# Side-chain replacements in a minibinder for a MarR family regulator

The target is a DNA-binding MarR family transcriptional regulator from Bacillota.

Target sequence: MEGFFQNYLRLYRSLITSLNELMSIYQLSYSLWQVIFYIKNYGPSTLVDISNYYNVEKPTITRRVHRLEELQFVVQIPGKDRREKIIQLTELGEQIYKECRTKITNLETNVMEGLSKEEQIITYQTLPKIQNNIMKREDSKSE

Starting minibinder sequence: ESRIERLRRQIRRVERRIRAVMRIHFKIARFLLSILIELDKRGASKREIKEVQREMNAVNAVTRKEIRPLNKILYRLEEELEEEEKEEQQ

All structures and outcomes described here are computed, and none comes from an experiment.

## Arg30→Leu

The starting design is the initial template, the running best against which a candidate is compared. Arg30, in the binder's first helix, forms a salt bridge with target Glu91 and packs against target Leu92. Its replacement with leucine is favored by the calculation and is carried forward.

Leu30 rests on target Gln95, and the pose shifts. Binder Ala29 reaches target Leu92 and binder Asn60 hydrogen-bonds to the backbone of target Leu71, while binder Leu33 and Ile37 give up some packing. The benefit may come from this reseating as much as from the leucine itself.

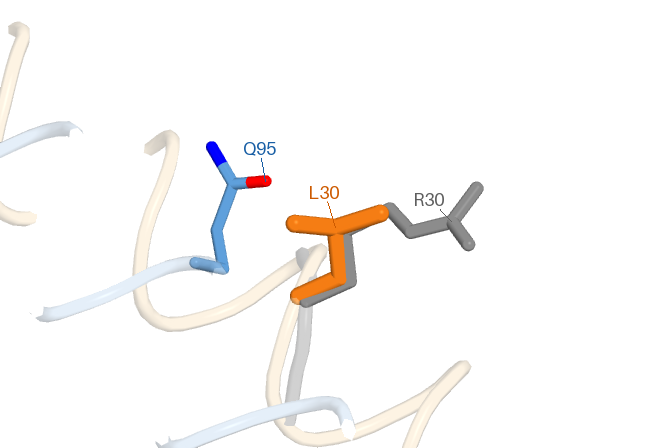
Arg30→Leu near target Gln95, with the old binder laid onto the new pose, the old side chain in gray, the new one in orange and target residues in blue. Here and below, any dashes link polar atoms that lie close in one sampled model; the text follows the consensus of the predictions, so the two can differ.

## Leu33→Val, Leu36→Ala and Asn57→Leu

In the first helix, Leu33 packs against target Tyr26 and Ile96, and Leu36 against target Ile25. Asn57, in the second helix, hydrogen-bonds to target Gln27. The calculation strongly disfavors this candidate and finds no reliable binding arrangement. Shortening hydrophobic side chains while removing a hydrogen bond may withdraw too much support, but the individual effects are not separated.

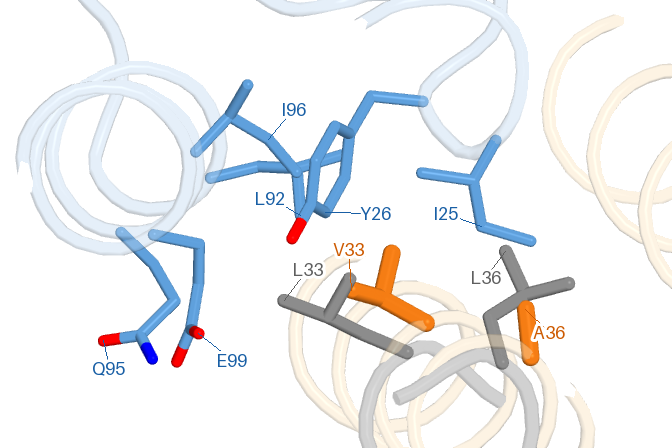
Leu33→Val and Leu36→Ala with target Ile25, Tyr26, Leu92, Gln95, Ile96 and Glu99.

## Leu33→Val

Here the leucine touching target Tyr26 and Ile96 is replaced on its own. The change is disfavored, though less severely than the preceding combination. Val33 keeps target Ile96 and picks up Leu92, but leaves Tyr26, which binder Leu36 now contacts. Valine probably lacks the reach to span this hydrophobic patch as leucine does.

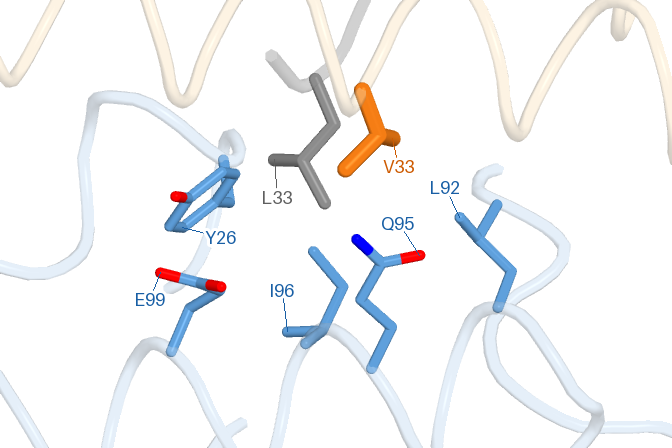
Leu33→Val with target Tyr26, Leu92, Gln95, Ile96 and Glu99.

## Ile37→Arg

Ile37, in the first helix, lies against target Glu99. The calculation favors arginine here, and this candidate becomes the template. Arg37 forms a salt bridge with the same glutamate. The likely gain is that an acidic group previously facing a hydrocarbon now has a complementary polar partner.

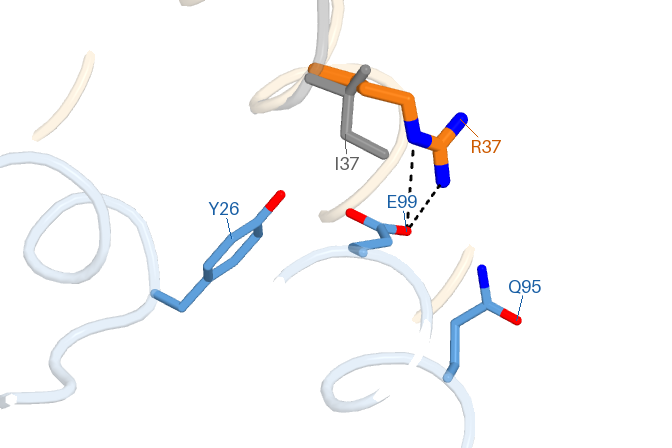
Ile37→Arg with target Tyr26, Gln95 and Glu99.

## Phe26→Tyr, Leu36→Glu and Gln53→Thr

Binder Phe26 packs against target Glu91 and Leu92, and Leu36 against target Ile25. Gln53, in the second helix, hydrogen-bonds to the backbone of target Ser24 and Ile25 and touches Gln27. Together the replacements are heavily disfavored, and the complex can no longer be modelled with confidence. A charge beside target Ile25, a threonine too short for the backbone bonds and an added ring hydroxyl are all possible causes.

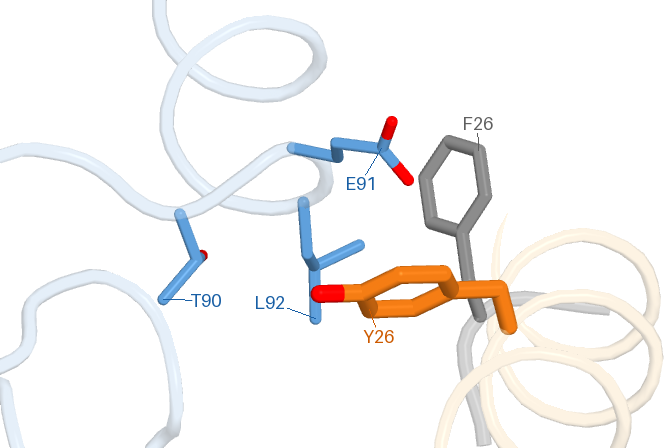
Phe26→Tyr, laid onto the earlier design's pose, with target Thr90, Glu91 and Leu92.

## Arg64→Leu

Arg64, in the second helix, only grazes target Glu69, Glu70 and Gln72. The calculation is indifferent to leucine here, so the template keeps arginine. Leu64 packs against target Glu70 and Gln72, apparently exchanging one marginal interaction for another.

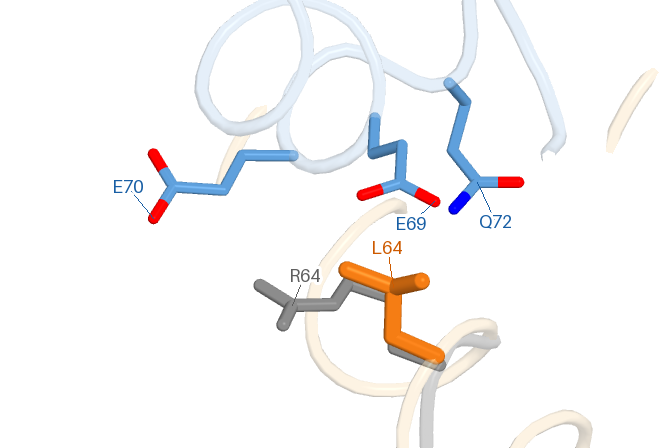
Arg64→Leu with target Glu69, Glu70 and Gln72.

## Ser34→Ala

Ser34 sits in the first helix without a lasting target contact. Alanine is neither favored nor disfavored and is not retained. It also stays clear of the target, and its greater helix propensity brings no evident benefit.

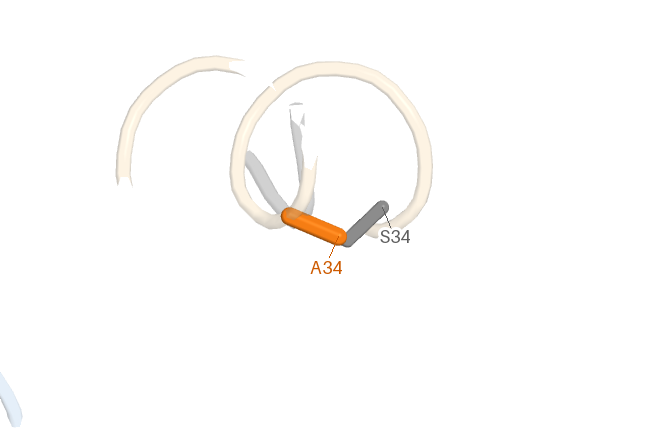
Ser34→Ala, with no target residue close enough to be drawn.

## Glu82→Arg

Binder Glu82, late in the second helix, brushes target Arg82. Reversing its charge leaves the assessment essentially unchanged, and the template stands. The new arginine finds no stable partner, although binder Leu33 gains contact with target Glu99. Charge at position 82 seems to matter little.

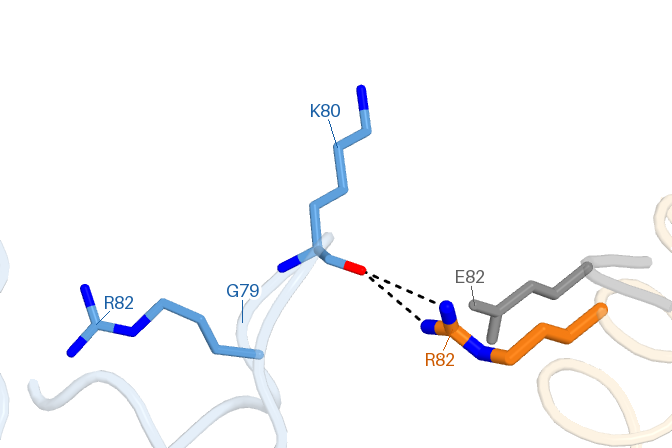
Glu82→Arg with target Gly79, Lys80 and Arg82.

## Ala29→Val

Ala29, in the first helix, packs against target Leu92. Valine is disfavored by the calculation. It touches the same leucine, so the contacts do not explain the result. One possibility is that a β-branched side chain, which forks next to the backbone, sits poorly in this stretch of helix.

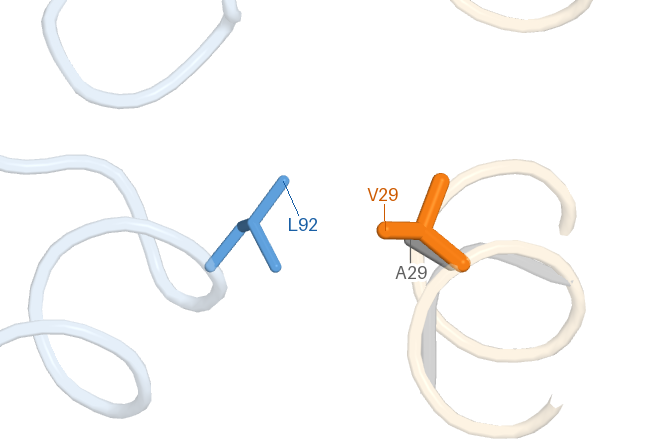
Ala29→Val with target Leu92.

## Leu30→Ile, Leu36→Ile and Asn60→Val

Leu30 contacts target Gln95, and Leu36 contacts target Ile25. Asn60, in the second helix, hydrogen-bonds to the backbone of target Leu71 and lies against Gln72. The calculation disfavors the combination.

Both isoleucines keep the earlier partners, and Ile30 adds target Glu91. Val60 retains the packing but cannot form the hydrogen bond, and binder His25 loses target Gln72. These losses, or the added β-branching in the helices, may outweigh new packing by binder Phe26 and Leu33.

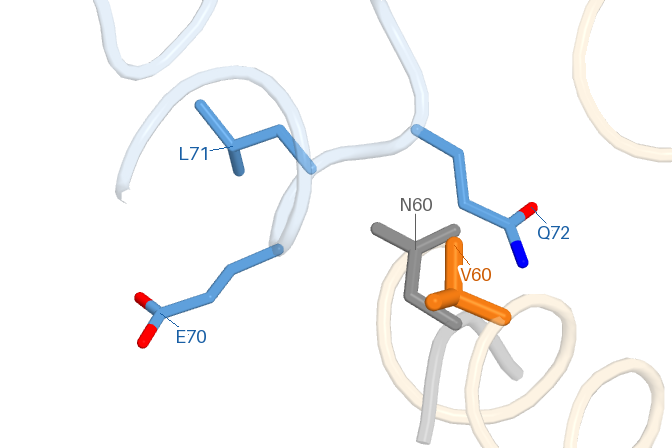
Asn60→Val with target Glu70, Leu71 and Gln72.

## Asp40→Glu, Asn71→Gln and Glu78→Ala

Asp40, in the first helix, touches target Ile25 and forms a salt bridge with target Lys103. In the second helix, Asn71 has no persistent partner, and Glu78 only skims target Pro78 and Arg82. This candidate is favored by the calculation, and all three replacements enter the template.

Glu40 preserves the aspartate's interactions. The longer Gln71 hydrogen-bonds to the backbone of target Gln76, and the small Ala78 packs against target Pro78. Binder Leu74 also reaches that proline, binder Tyr75 bonds to the target Gln76 backbone, and binder Met22 meets target Thr90. Closer seating along the target's strand is a plausible explanation, though no single replacement can be credited.

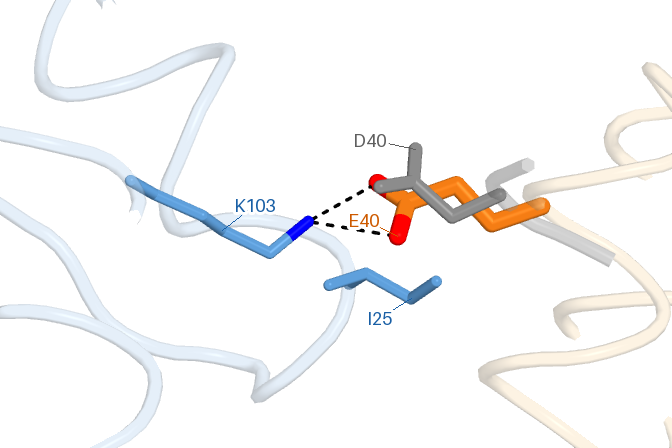
Asp40→Glu with target Ile25 and Lys103.

## His25→Asn

His25, in the first helix, rests against target Gln72. The calculation shows no preference between histidine and asparagine, and histidine stays. Asn25 makes only glancing contact with target Gln72 and Leu92, while binder Arg23 gains target Glu91 and binder Asn60 loses its packing on target Leu71. The ring appears dispensable.

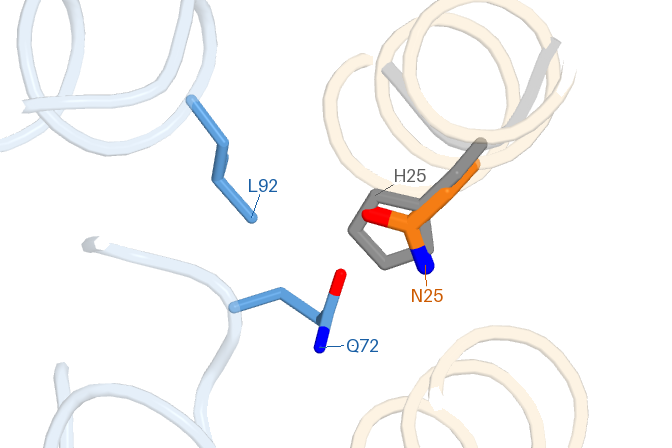
His25→Asn with target Gln72 and Leu92.

## Leu32→Tyr, Arg64→Leu and Arg68→Lys

Leu32 in the first helix and Arg68 in the second have no regular target partners. Arg64 now packs against target Glu70 and Gln72. The candidate comes out level with the template and is not adopted. Tyr32 remains off the interface, Leu64 keeps target Glu70, and Lys68 forms a salt bridge with target Glu69. That bridge may be too exposed to add much, or the other replacements may offset it.

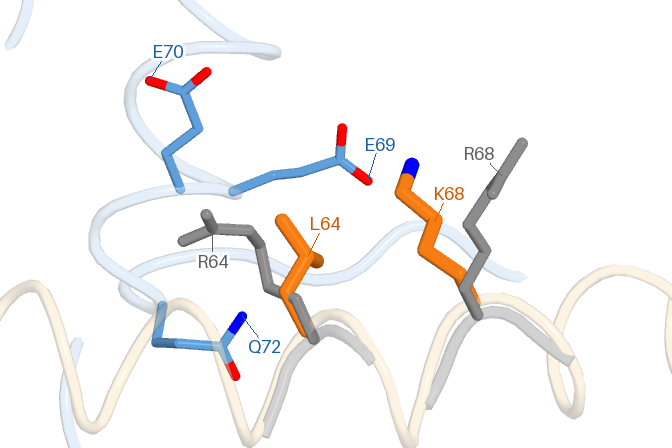
Arg64→Leu and Arg68→Lys with target Glu69, Glu70 and Gln72.

## Tyr75→Phe

Binder Tyr75 hydrogen-bonds to the backbone of target Gln76 and Ile77 and packs against Ile77, Pro78 and Lys85. Removing its hydroxyl makes no appreciable difference to the calculation, and tyrosine is kept. Phe75 loses the hydrogen bonds but lies against all of these target residues, suggesting that the ring supplies most of the position's value.

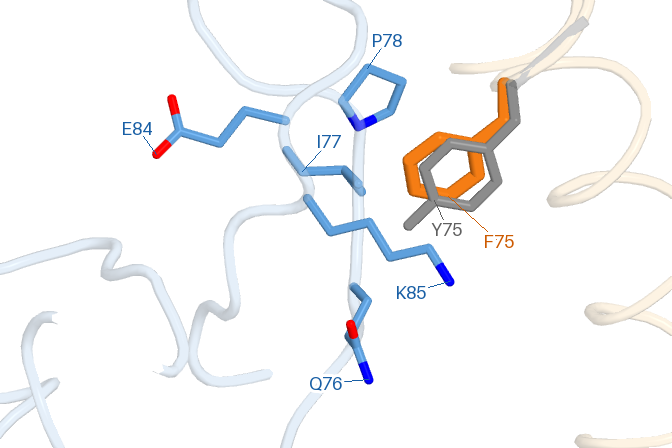
Tyr75→Phe with target Gln76, Ile77, Pro78, Glu84 and Lys85.

## Met22→Leu

Met22, in the first helix, contacts target Val75 and Thr90. Leucine proves an even exchange and is not carried forward. It touches the same residues, as might be expected of a hydrophobic side chain of similar size.

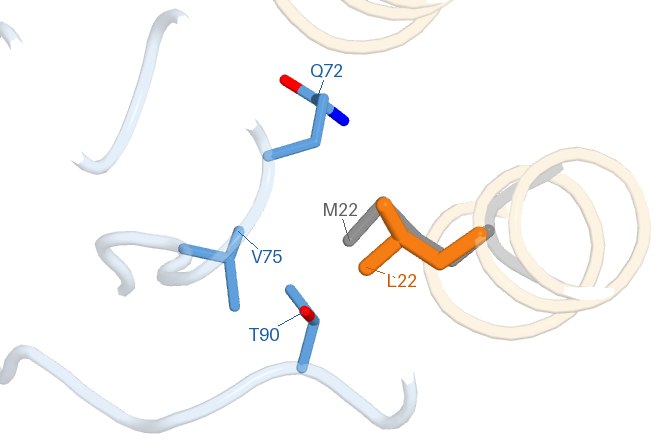
Met22→Leu with target Gln72, Val75 and Thr90.

## Ala29→Leu, Arg37→His and Leu81→Glu

Ala29 touches target Leu92, Arg37 pairs with target Glu99, and Leu81, in the second helix, has no consistent target contact. The calculation neither favors nor disfavors the set, so the template is unchanged.

Leu29 still packs against target Leu92, His37 hydrogen-bonds to target Glu99, and Glu81 stays unengaged. Unless the effects cancel, a neutral polar partner can serve that glutamate, and size alone does not account for the earlier valine penalty at position 29.

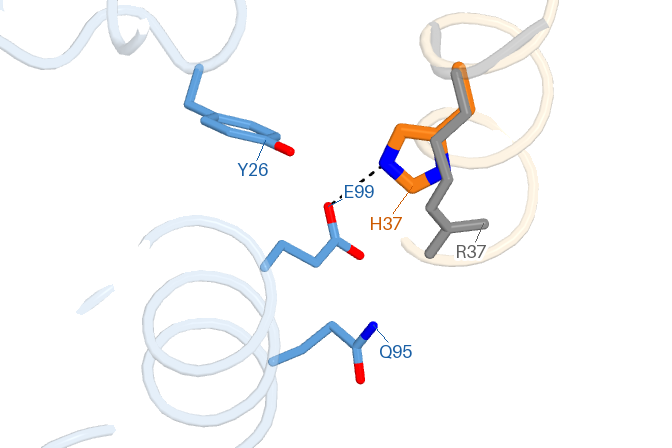
Arg37→His with target Tyr26, Gln95 and Glu99.

## Met22→Gln, Gln71→Tyr and Glu82→Gln

Met22 packs against target Val75 and Thr90, and Gln71 bonds to the target Gln76 backbone. Glu82 touches target Arg82 but lies near the like-charged target Asp81. The outcome is neutral, and none of the replacements is kept.

Gln22 has only slight contact with target Val75, and Tyr71 trades the hydrogen bond for packing on target Val75 and Ile77. Gln82 removes the charge conflict and bonds to the target Arg82 backbone. Gains and losses may balance.

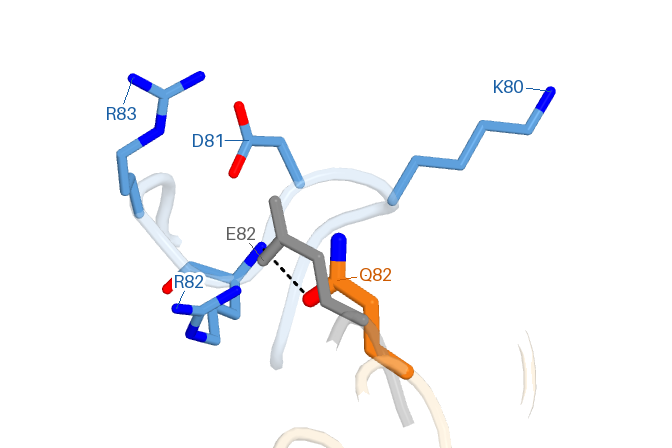
Glu82→Gln with target Lys80, Asp81, Arg82 and Arg83.

## Leu36→Pro, Gln53→Met and Glu82→Tyr

Leu36 lies against target Ile25, Gln53 bonds to the backbone of target Ser24 and Ile25, and Glu82 touches target Arg82 near Asp81. This combination is disfavored by the calculation.

Pro36 has no sustained target contact, Met53 loses the hydrogen bonds, and binder Glu40 no longer packs against target Ile25. Tyr82 meets target Arg83. Loosening around target Ile25 is the likely cost, perhaps compounded by proline distorting the first helix.

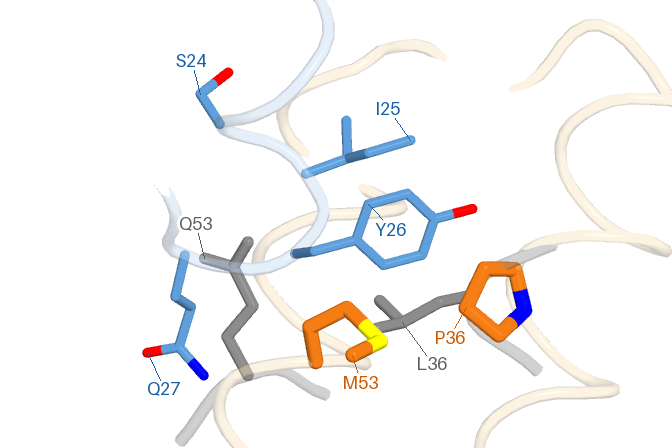
Gln53→Met and Leu36→Pro with target Ser24, Ile25, Tyr26 and Gln27.

## Arg68→Lys

Arg68, which has no stable target contact, is replaced alone. The calculation rates the candidate about equal to the template, which is retained. Lys68 does not repeat its earlier salt bridge with target Glu69, suggesting that the pairing is incidental. A new bridge between binder Glu82 and target Arg83 brings no clear advantage.

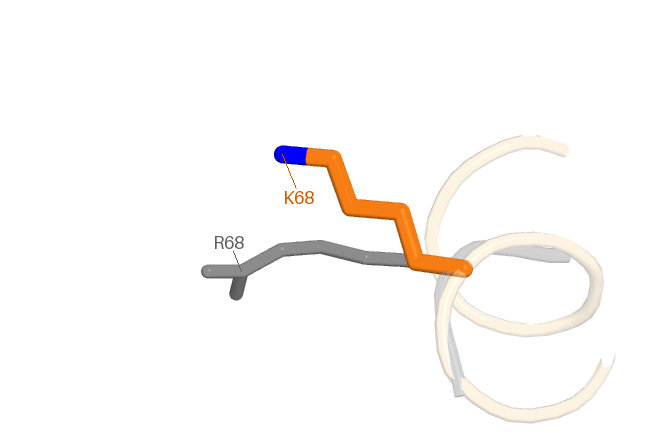
Arg68→Lys, with no target residue close enough to be drawn.

## Final design and interface preferences

The best design carries Arg30→Leu, Ile37→Arg, Asp40→Glu, Asn71→Gln and Glu78→Ala. It is strongly favored over the starting design, and its interface is predicted with confidence.

Final minibinder sequence: ESRIERLRRQIRRVERRIRAVMRIHFKIALFLLSILRELEKRGASKREIKEVQREMNAVNAVTRKEIRPLQKILYRLAEELEEEEKEEQQ

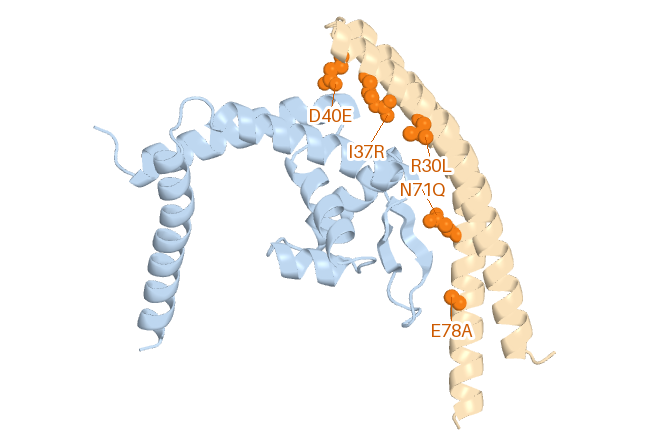
The final complex, with the target in pale blue, the binder in pale orange and side chains that differ from the start as orange spheres.

Along the binder's first helix, the predictions favor hydrophobic packing followed by complementary charges. Phe26 and Ala29 meet target Leu92, Leu30 meets target Gln95, Leu33 spans target Tyr26 and Ile96, and Leu36 covers target Ile25. Target Glu99 is best served by a polar partner such as Arg37, and target Lys103 pairs with an acid at position 40.

Along the second helix, the preferred design uses amide side chains as hydrogen-bonding partners: Gln53 for the backbone of target Ser24 and Ile25, Asn57 for target Gln27, Asn60 for the target Leu71 backbone, and Gln71 for the target Gln76 backbone. Leu74, an aromatic ring at position 75 and the small Ala78 gather around target Pro78. The replacements tested at binder positions 22, 25, 34, 64 and 68 make little difference, as does charge reversal at 82.

The predictions argue against valine at binder positions 29 and 33. They also disfavor every combination that replaces Leu36 while removing the hydrogen bonding of Gln53, Asn57 or Asn60, so these residues are best preserved together, although their separate contributions remain unresolved.